A nanobody against a Thermaceae cation transporter

The surface this nanobody covers on its target, a cation transporter from Thermaceae or possibly one domain of it, is built around a face of beta strands. Acidic helical segments lie alongside it, as does a stretch near the end of the chain. All structures and outcomes here are model predictions, and experiments might show something different.

Target sequence: MTPETSIRVGYLAVSGLTCADCAEEVQEALLEAEGVRMAAVFPEEGLAAVAYAPKITRRANLLLLVKAAAITHGRDYQAGWMGSRRMLGGEE

Starting nanobody: EVQLVESGGGLVQAGGSLRLSCVASGIDISDDLMAWYRQPPGNERDWVATILRSSAAYADSVKGRFTVSRDNAKNTLYLQMNSLEPEDTATYYCWDFDSQIWGQGTLVTVSS

Computed backbone of the complex, before any changes:
């Protein structure tokens, strides 16, 4: 990711995170995507927060990655998009 | 007038510990989604840890060594850093999702 790449933080509603390893599976899957700088999963809140570059990856790709992780690990968790906000550098 | 101000950085020996603070003013950060990032010299900002309410998530490189926490009464976010390594040398920034602001950063230097 370059200093000039726009970054947003997206909120995902995540359901079905009922197993001990489920949150880590989702976090790892999202962090492996190009353009993702943060993926924090909060199973108690039913939420994930993802910092990503929309010019590099789209929200639909992020949702697909969670679905693919569920299939890979034999789980039934899933994610839906809730919204995003701009993340800026620290001087403004 | 809305600010996040990091402090607690400094020079520390490898294996040592340091606690960073991020004090918010002009906004109430209770229960907010907040994160710590770090920027090593000559590199881009890397994610370190994120907190939502009392739940926390960490980058693999810091799991087991760093702990993020929050004191709502002091409107302050903390990062406890243990077992520090030279590769932890960076400027550390806090970030708040709701206000979309960053602090100005605090420098941590870990010497061998």

Residues are numbered sequentially along each chain, without an antibody numbering scheme. Each round makes one replacement in the parent sequence, meaning the best design so far, and is judged against it.

What happens when L33F puts an aromatic ring into the nanobody's first binding loop, CDR1?

Prediction: L33F is predicted to weaken binding greatly. Leu33 rests against the target's Tyr11, Phe42 and Ala49, whereas the variant cannot be placed reliably on the target. A rigid ring may fit this spot less well than leucine.

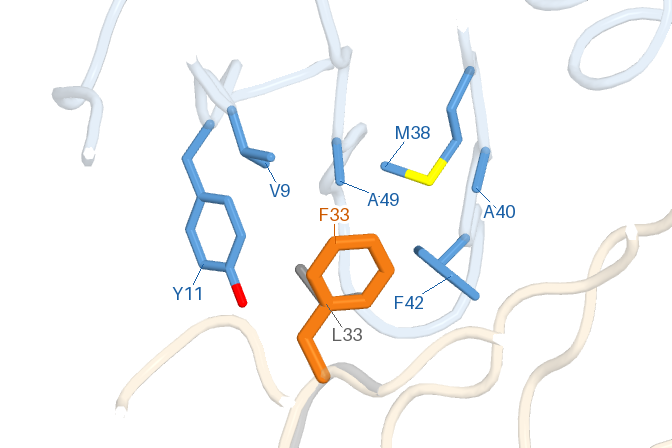
L33F overlaid on the parent's pose near the target's Tyr11, Phe42 and Ala49, with the old side chain gray, the new one orange and target residues blue. Throughout, dashed lines are the polar contacts of just the one model drawn; the text counts only contacts that most of the models share.

How does a positive charge fare at the same position, with L33R?

Prediction: Predicted affinity decreases sharply, and no dependable binding arrangement emerges. Leucine's neighbors on the target are aromatic or small and nonpolar, so arginine would probably be partly buried without an acidic partner.

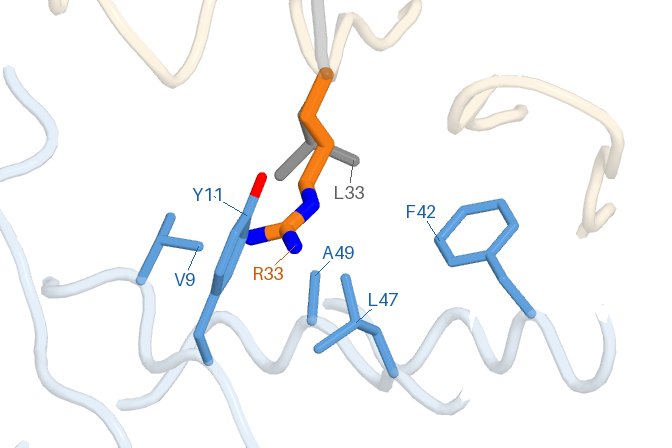
L33R overlaid on the parent's pose near the target's Tyr11, Phe42 and Ala49.

What does S55L do by trading a small polar side chain in CDR2 for a larger, greasy one?

Prediction: S55L is predicted to diminish binding severely. Ser55 lies against the target's Phe42, and with leucine the complex becomes too uncertain to interpret. There may be little room beside that ring.

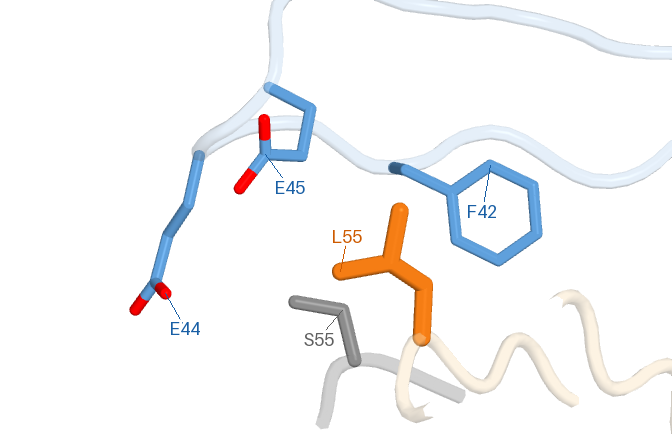
S55L with the target's Phe42, Glu44 and Glu45.

What follows from T50V, which exchanges a hydroxyl for a methyl group in CDR2?

Prediction: The variant underperforms in silico by a wide margin. Thr50 touches the target's Met38, Ala40 and Phe42, but the valine version has no trustworthy placement. Since the two side chains are nearly the same shape, the hydroxyl may matter, although no hydrogen bond to the target accounts for this.

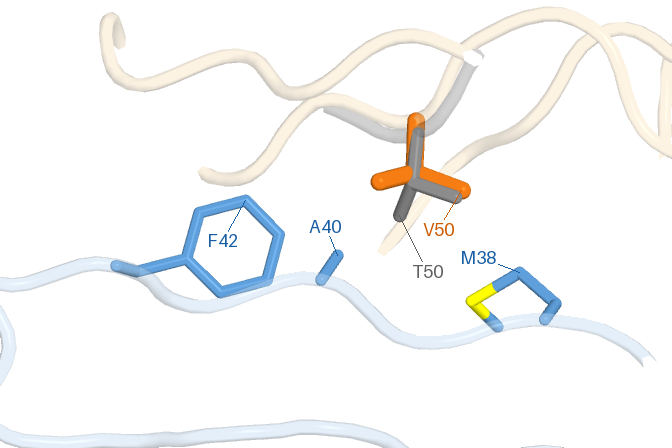
T50V with the target's Met38, Ala40 and Phe42.

How does L52Y, which brings a phenol ring into CDR2, affect binding?

Prediction: L52Y is predicted to strengthen binding, and it joins the parent sequence. Leu52 meets the target's Phe42 and Glu45; Tyr52 keeps both and reaches Leu47 as well. A broad ring with a polar tip plausibly suits this border between nonpolar and charged surface.

Other contacts shift too, so the gain may not be purely local. The nanobody's Trp95 trades the target's Val9 for Leu88, its Phe97 trades Tyr11 for Met38, and its Thr50 leaves Met38.

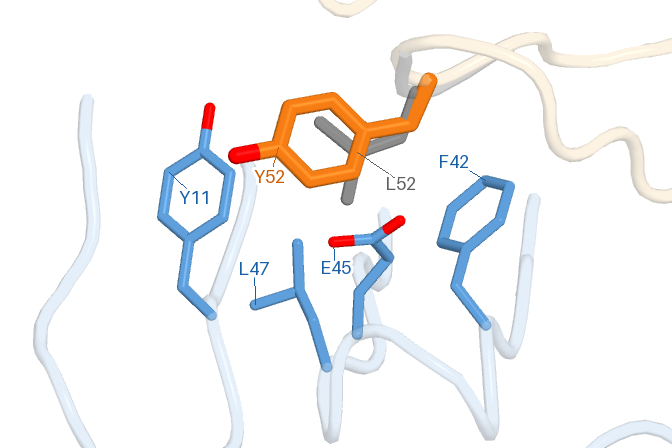
L52Y with the target's Phe42, Glu45 and Leu47.

What is the effect of shortening an amide side chain in CDR3 by one carbon, with Q100N?

Prediction: Predicted affinity decreases. In the parent, Gln100 lies against the target's Arg85 and Leu88 and hydrogen bonds to the backbone of Arg86 and Leu88. Asn100 keeps only the bond to Arg86, suggesting that it is too short to span this stretch.

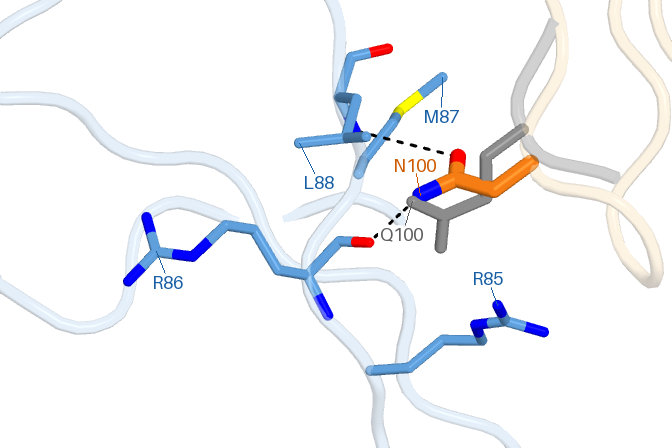
Q100N with the target's Arg85, Arg86 and Leu88.

And if that position becomes longer and positively charged, with Q100R?

Prediction: Q100R is predicted to weaken binding drastically. No convincing complex is obtained to compare with glutamine's packing and backbone bonds. The target's Arg85 and Arg86 are close by, so repulsion between positive charges is a reasonable guess.

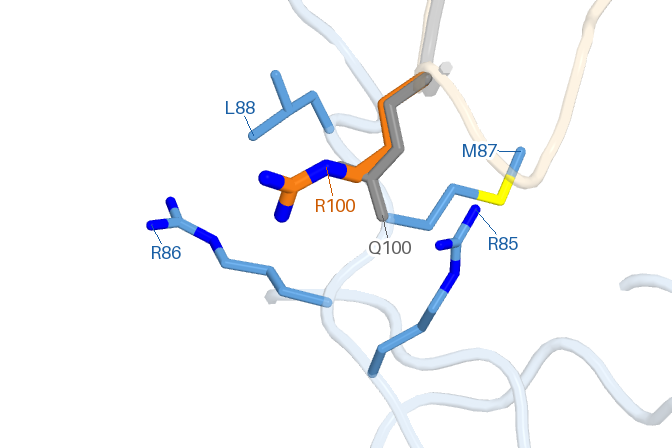
Q100R with the target's Arg85, Arg86 and Leu88.

What comes of F97E, which turns an aromatic residue of CDR3 into an acid?

Prediction: F97E is predicted to boost binding greatly, and the parent sequence now carries it together with L52Y. Phe97 sits against the target's Val9 and Met38, and its backbone hydrogen bonds to Arg85. Glu97 gives up that packing but keeps the backbone bond, adding a salt bridge with Arg85 and a hydrogen bond to Tyr11.

The carboxylate appears to satisfy two polar groups that a phenyl ring cannot. The predicted gain comes even though the nanobody's Leu33 draws back from the target's Tyr11 and Phe42, and its Trp95 from Leu88.

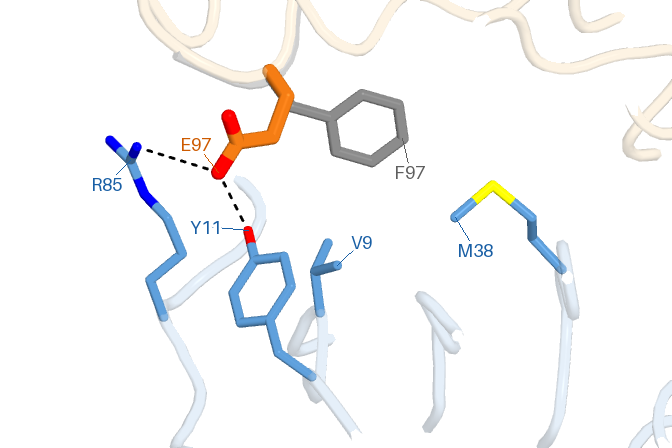
F97E with the target's Val9, Tyr11, Met38 and Arg85.

With this parent, what does L33I achieve by moving the branch point of a side chain?

Prediction: L33I underperforms in silico. Leu33 now only grazes the target's Phe42 and Ala49, and Ile33 just brushes Tyr11 and Leu47 instead. CDR2 gains hydrogen bonds to the target's Glu44 and Glu45, but its Arg53 loses a salt bridge with Glu45 and its Ala57 leaves Phe42. A residue with little direct contact may still help position a neighboring loop.

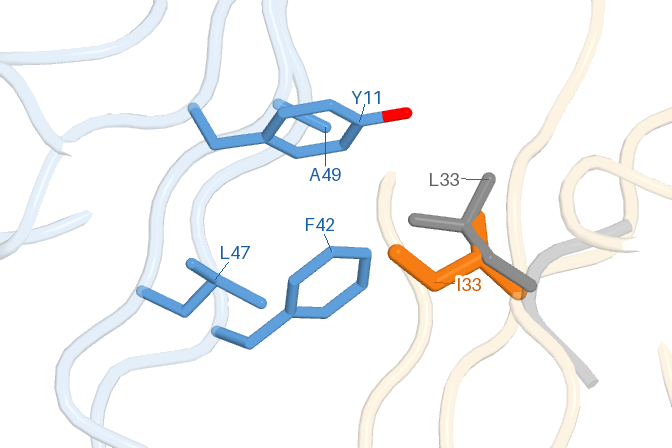
L33I with the target's Tyr11, Phe42, Leu47 and Ala49.

How does L33F behave now that Tyr52 and Glu97 are in place?

Prediction: Once again, predicted affinity decreases steeply. This time the ring is seen against the target's Tyr11, Phe42 and Ala49, making fuller contact than leucine. Meanwhile the nanobody's Gln100 loses its hydrogen bond to the target's Arg86 backbone. The extra bulk may shift the binder, though these contacts do not fully explain so large a drop.

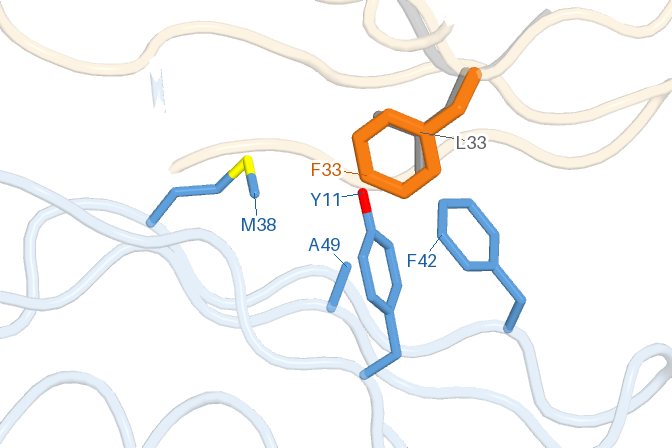
L33F with the target's Tyr11, Met38, Phe42 and Ala49.

What happens when Y52N puts a small amide in place of the CDR2 tyrosine?

Prediction: Y52N is predicted to diminish binding heavily, and the nanobody's position becomes uncertain. Tyr52 covers the target's Phe42, Glu45 and Leu47. Asparagine probably offers too little nonpolar surface to take over that job.

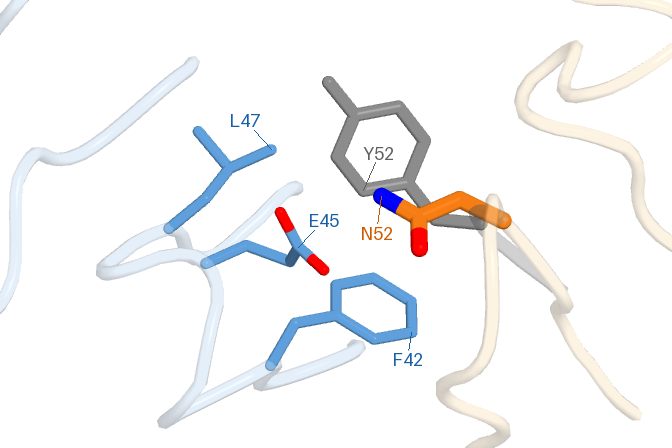
Y52N overlaid on the parent's pose near the target's Phe42, Glu45 and Leu47.

What does the much bulkier side chain of I51W do in CDR2?

Prediction: Predicted affinity stays about the same, and the parent is kept. Both isoleucine and tryptophan make only glancing contact with the target's Phe42. The position seems to point mostly away from the interface, where added bulk has little to work with.

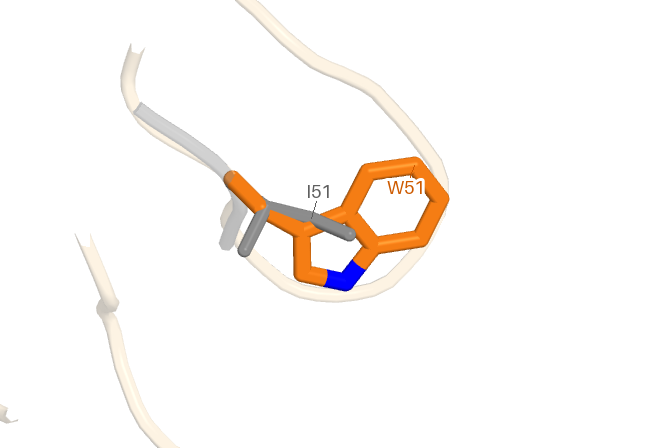
I51W, with no target residue close enough to be drawn.

How does Y52R, which gives CDR2 another positive charge, compare with the parent?

Prediction: Y52R is predicted to weaken binding. Arg52 keeps tyrosine's contacts with the target's Phe42 and Leu47 and forms a salt bridge with Glu45. However, the nanobody's Thr50 and Ala57 both lose touch with Phe42. The new charge pair apparently does not repay the looser packing around that ring.

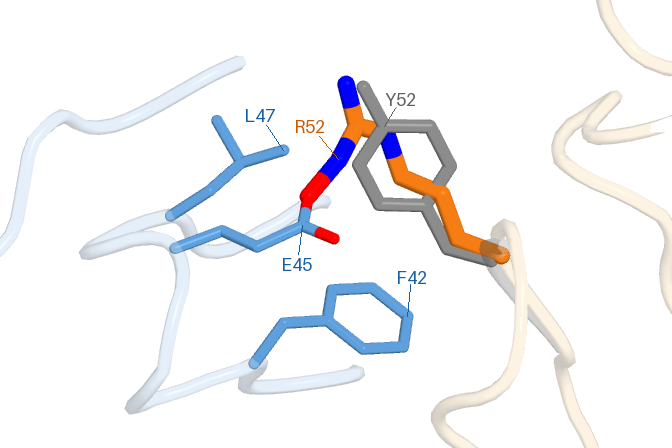
Y52R with the target's Phe42, Glu45 and Leu47.

What results from placing a proline in CDR2 with R53P?

Prediction: The variant underperforms badly in silico, with no well-defined complex. Arg53 forms a salt bridge with the target's Glu45. Proline removes the charge and also restricts the loop's backbone, and this round cannot separate the two effects.

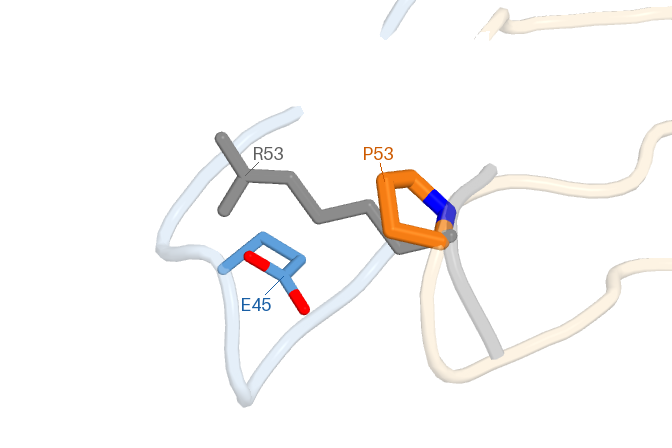
R53P overlaid on the parent's pose near the target's Glu45.

What about A56F, which grows a methyl group in CDR2 into an aromatic side chain?

Prediction: Predicted affinity decreases. Ala56 skims the target's Phe42, and Phe56 merely skims Val41 and Phe42, so the ring finds no real pocket. A salt bridge appears between the nanobody's Asp46 and the target's Arg37, and the contacts leave the decline unexplained.

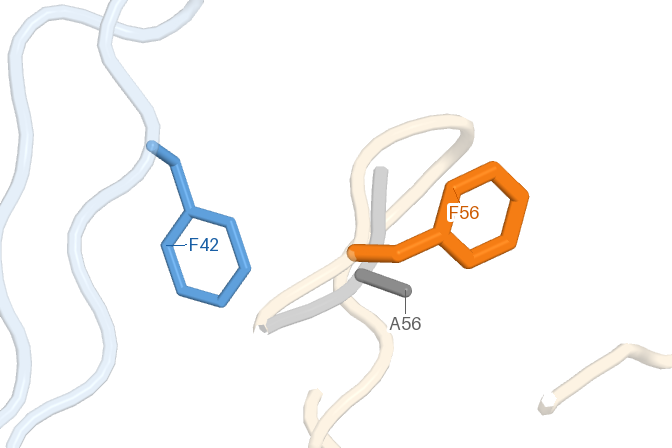
A56F with the target's Phe42.

How does T50L, a larger and wholly nonpolar choice, turn out?

Prediction: T50L is predicted to diminish binding sharply. Thr50 sits on the target's Ala40 and Phe42 in this parent, and the leucine variant yields no credible arrangement. Crowding is possible, but valine also fares poorly, and the loss of the hydroxyl is what the two share.

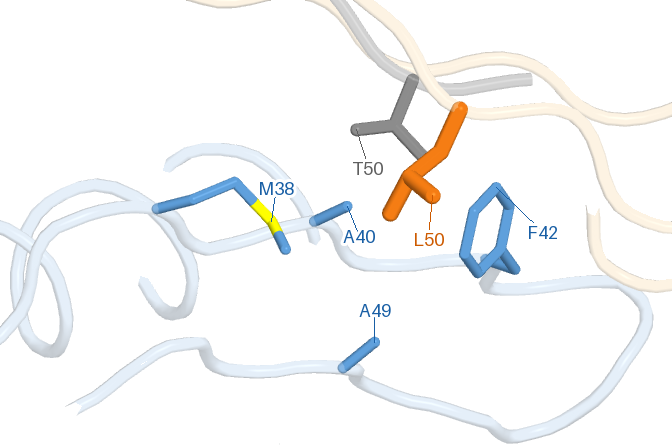
T50L with the target's Met38, Ala40, Phe42 and Ala49.

What is the effect of a short acidic side chain in CDR3, with Q100D?

Prediction: Q100D is predicted to weaken binding greatly. Asp100 loses glutamine's contacts with the target's Arg85 and Arg86. It lies further along, against Met87, Leu88 and Gly89, and hydrogen bonds to the backbone of the latter two.

No salt bridge forms, despite the nearby arginines. Taken with asparagine and arginine, this suggests that the site suits a neutral amide of glutamine's length.

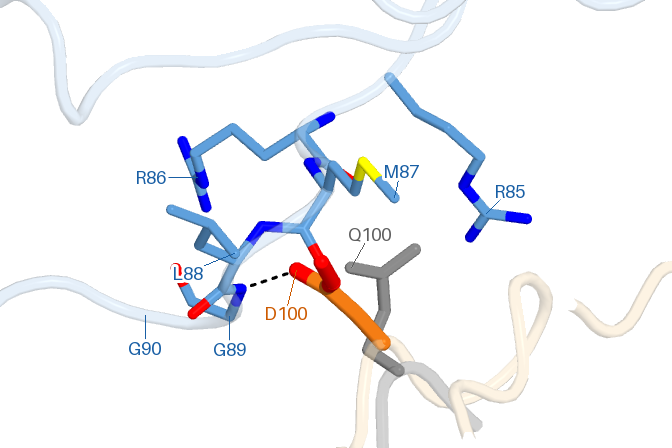
Q100D with the target's stretch from Arg85 to Gly90.

What happens when Y52I exchanges the CDR2 ring for a branched aliphatic side chain?

Prediction: Binding is predicted to be essentially unchanged, so Tyr52 stays. Ile52 keeps the contacts with the target's Phe42 and Glu45 but does not reach Leu47. In this parent, neither the ring nor the Leu47 contact seems essential, provided a sizeable uncharged side chain covers Phe42.

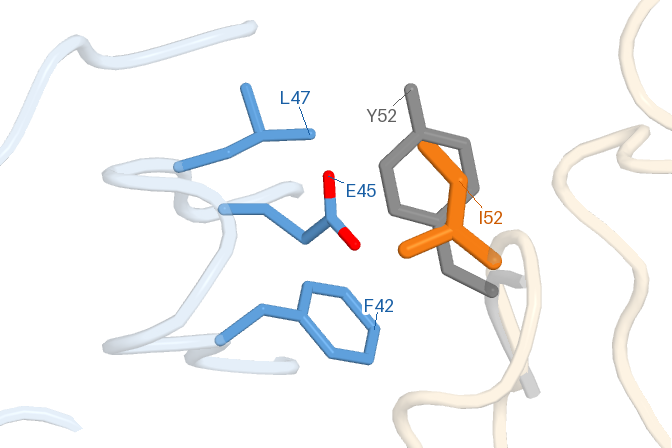
Y52I with the target's Phe42, Glu45 and Leu47.

The best design overall carries L52Y and F97E. It far outperforms the starting nanobody in silico, though its modelled interface is only moderately certain.

Final nanobody: EVQLVESGGGLVQAGGSLRLSCVASGIDISDDLMAWYRQPPGNERDWVATIYRSSAAYADSVKGRFTVSRDNAKNTLYLQMNSLEPEDTATYYCWDEDSQIWGQGTLVTVSS

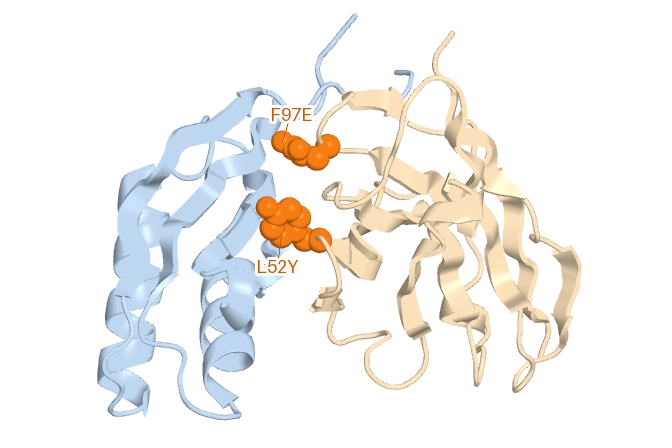
The whole final complex, with the target pale blue, the nanobody pale orange and the replaced side chains, Tyr52 and Glu97, as orange spheres.

Against this target, the predictions favor an acid at nanobody position 97 to engage the target's Arg85 and Tyr11, and glutamine at 100 to bond with the backbone of Arg86 and Leu88. Around the target's Phe42, they favor threonine at 50, tyrosine or isoleucine at 52, small residues at 55 and 56, and leucine at 33. Arg53 supplies a partner for the target's Glu45.

The nanobody's Trp47 on the target's Met38 to Ala40, its Tyr37, Trp95 and Trp102 around Met87, and its Lys63 paired with Glu24 also carry the modelled interface, but none is varied here.

The predictions argue against added bulk at 33, 55 or 56, valine or leucine at 50, asparagine at 52, proline at 53, and a shorter or charged residue at 100. Nor do they reward a new charge simply because an opposite one is nearby: it pays off at position 97, but not at 52 or 100.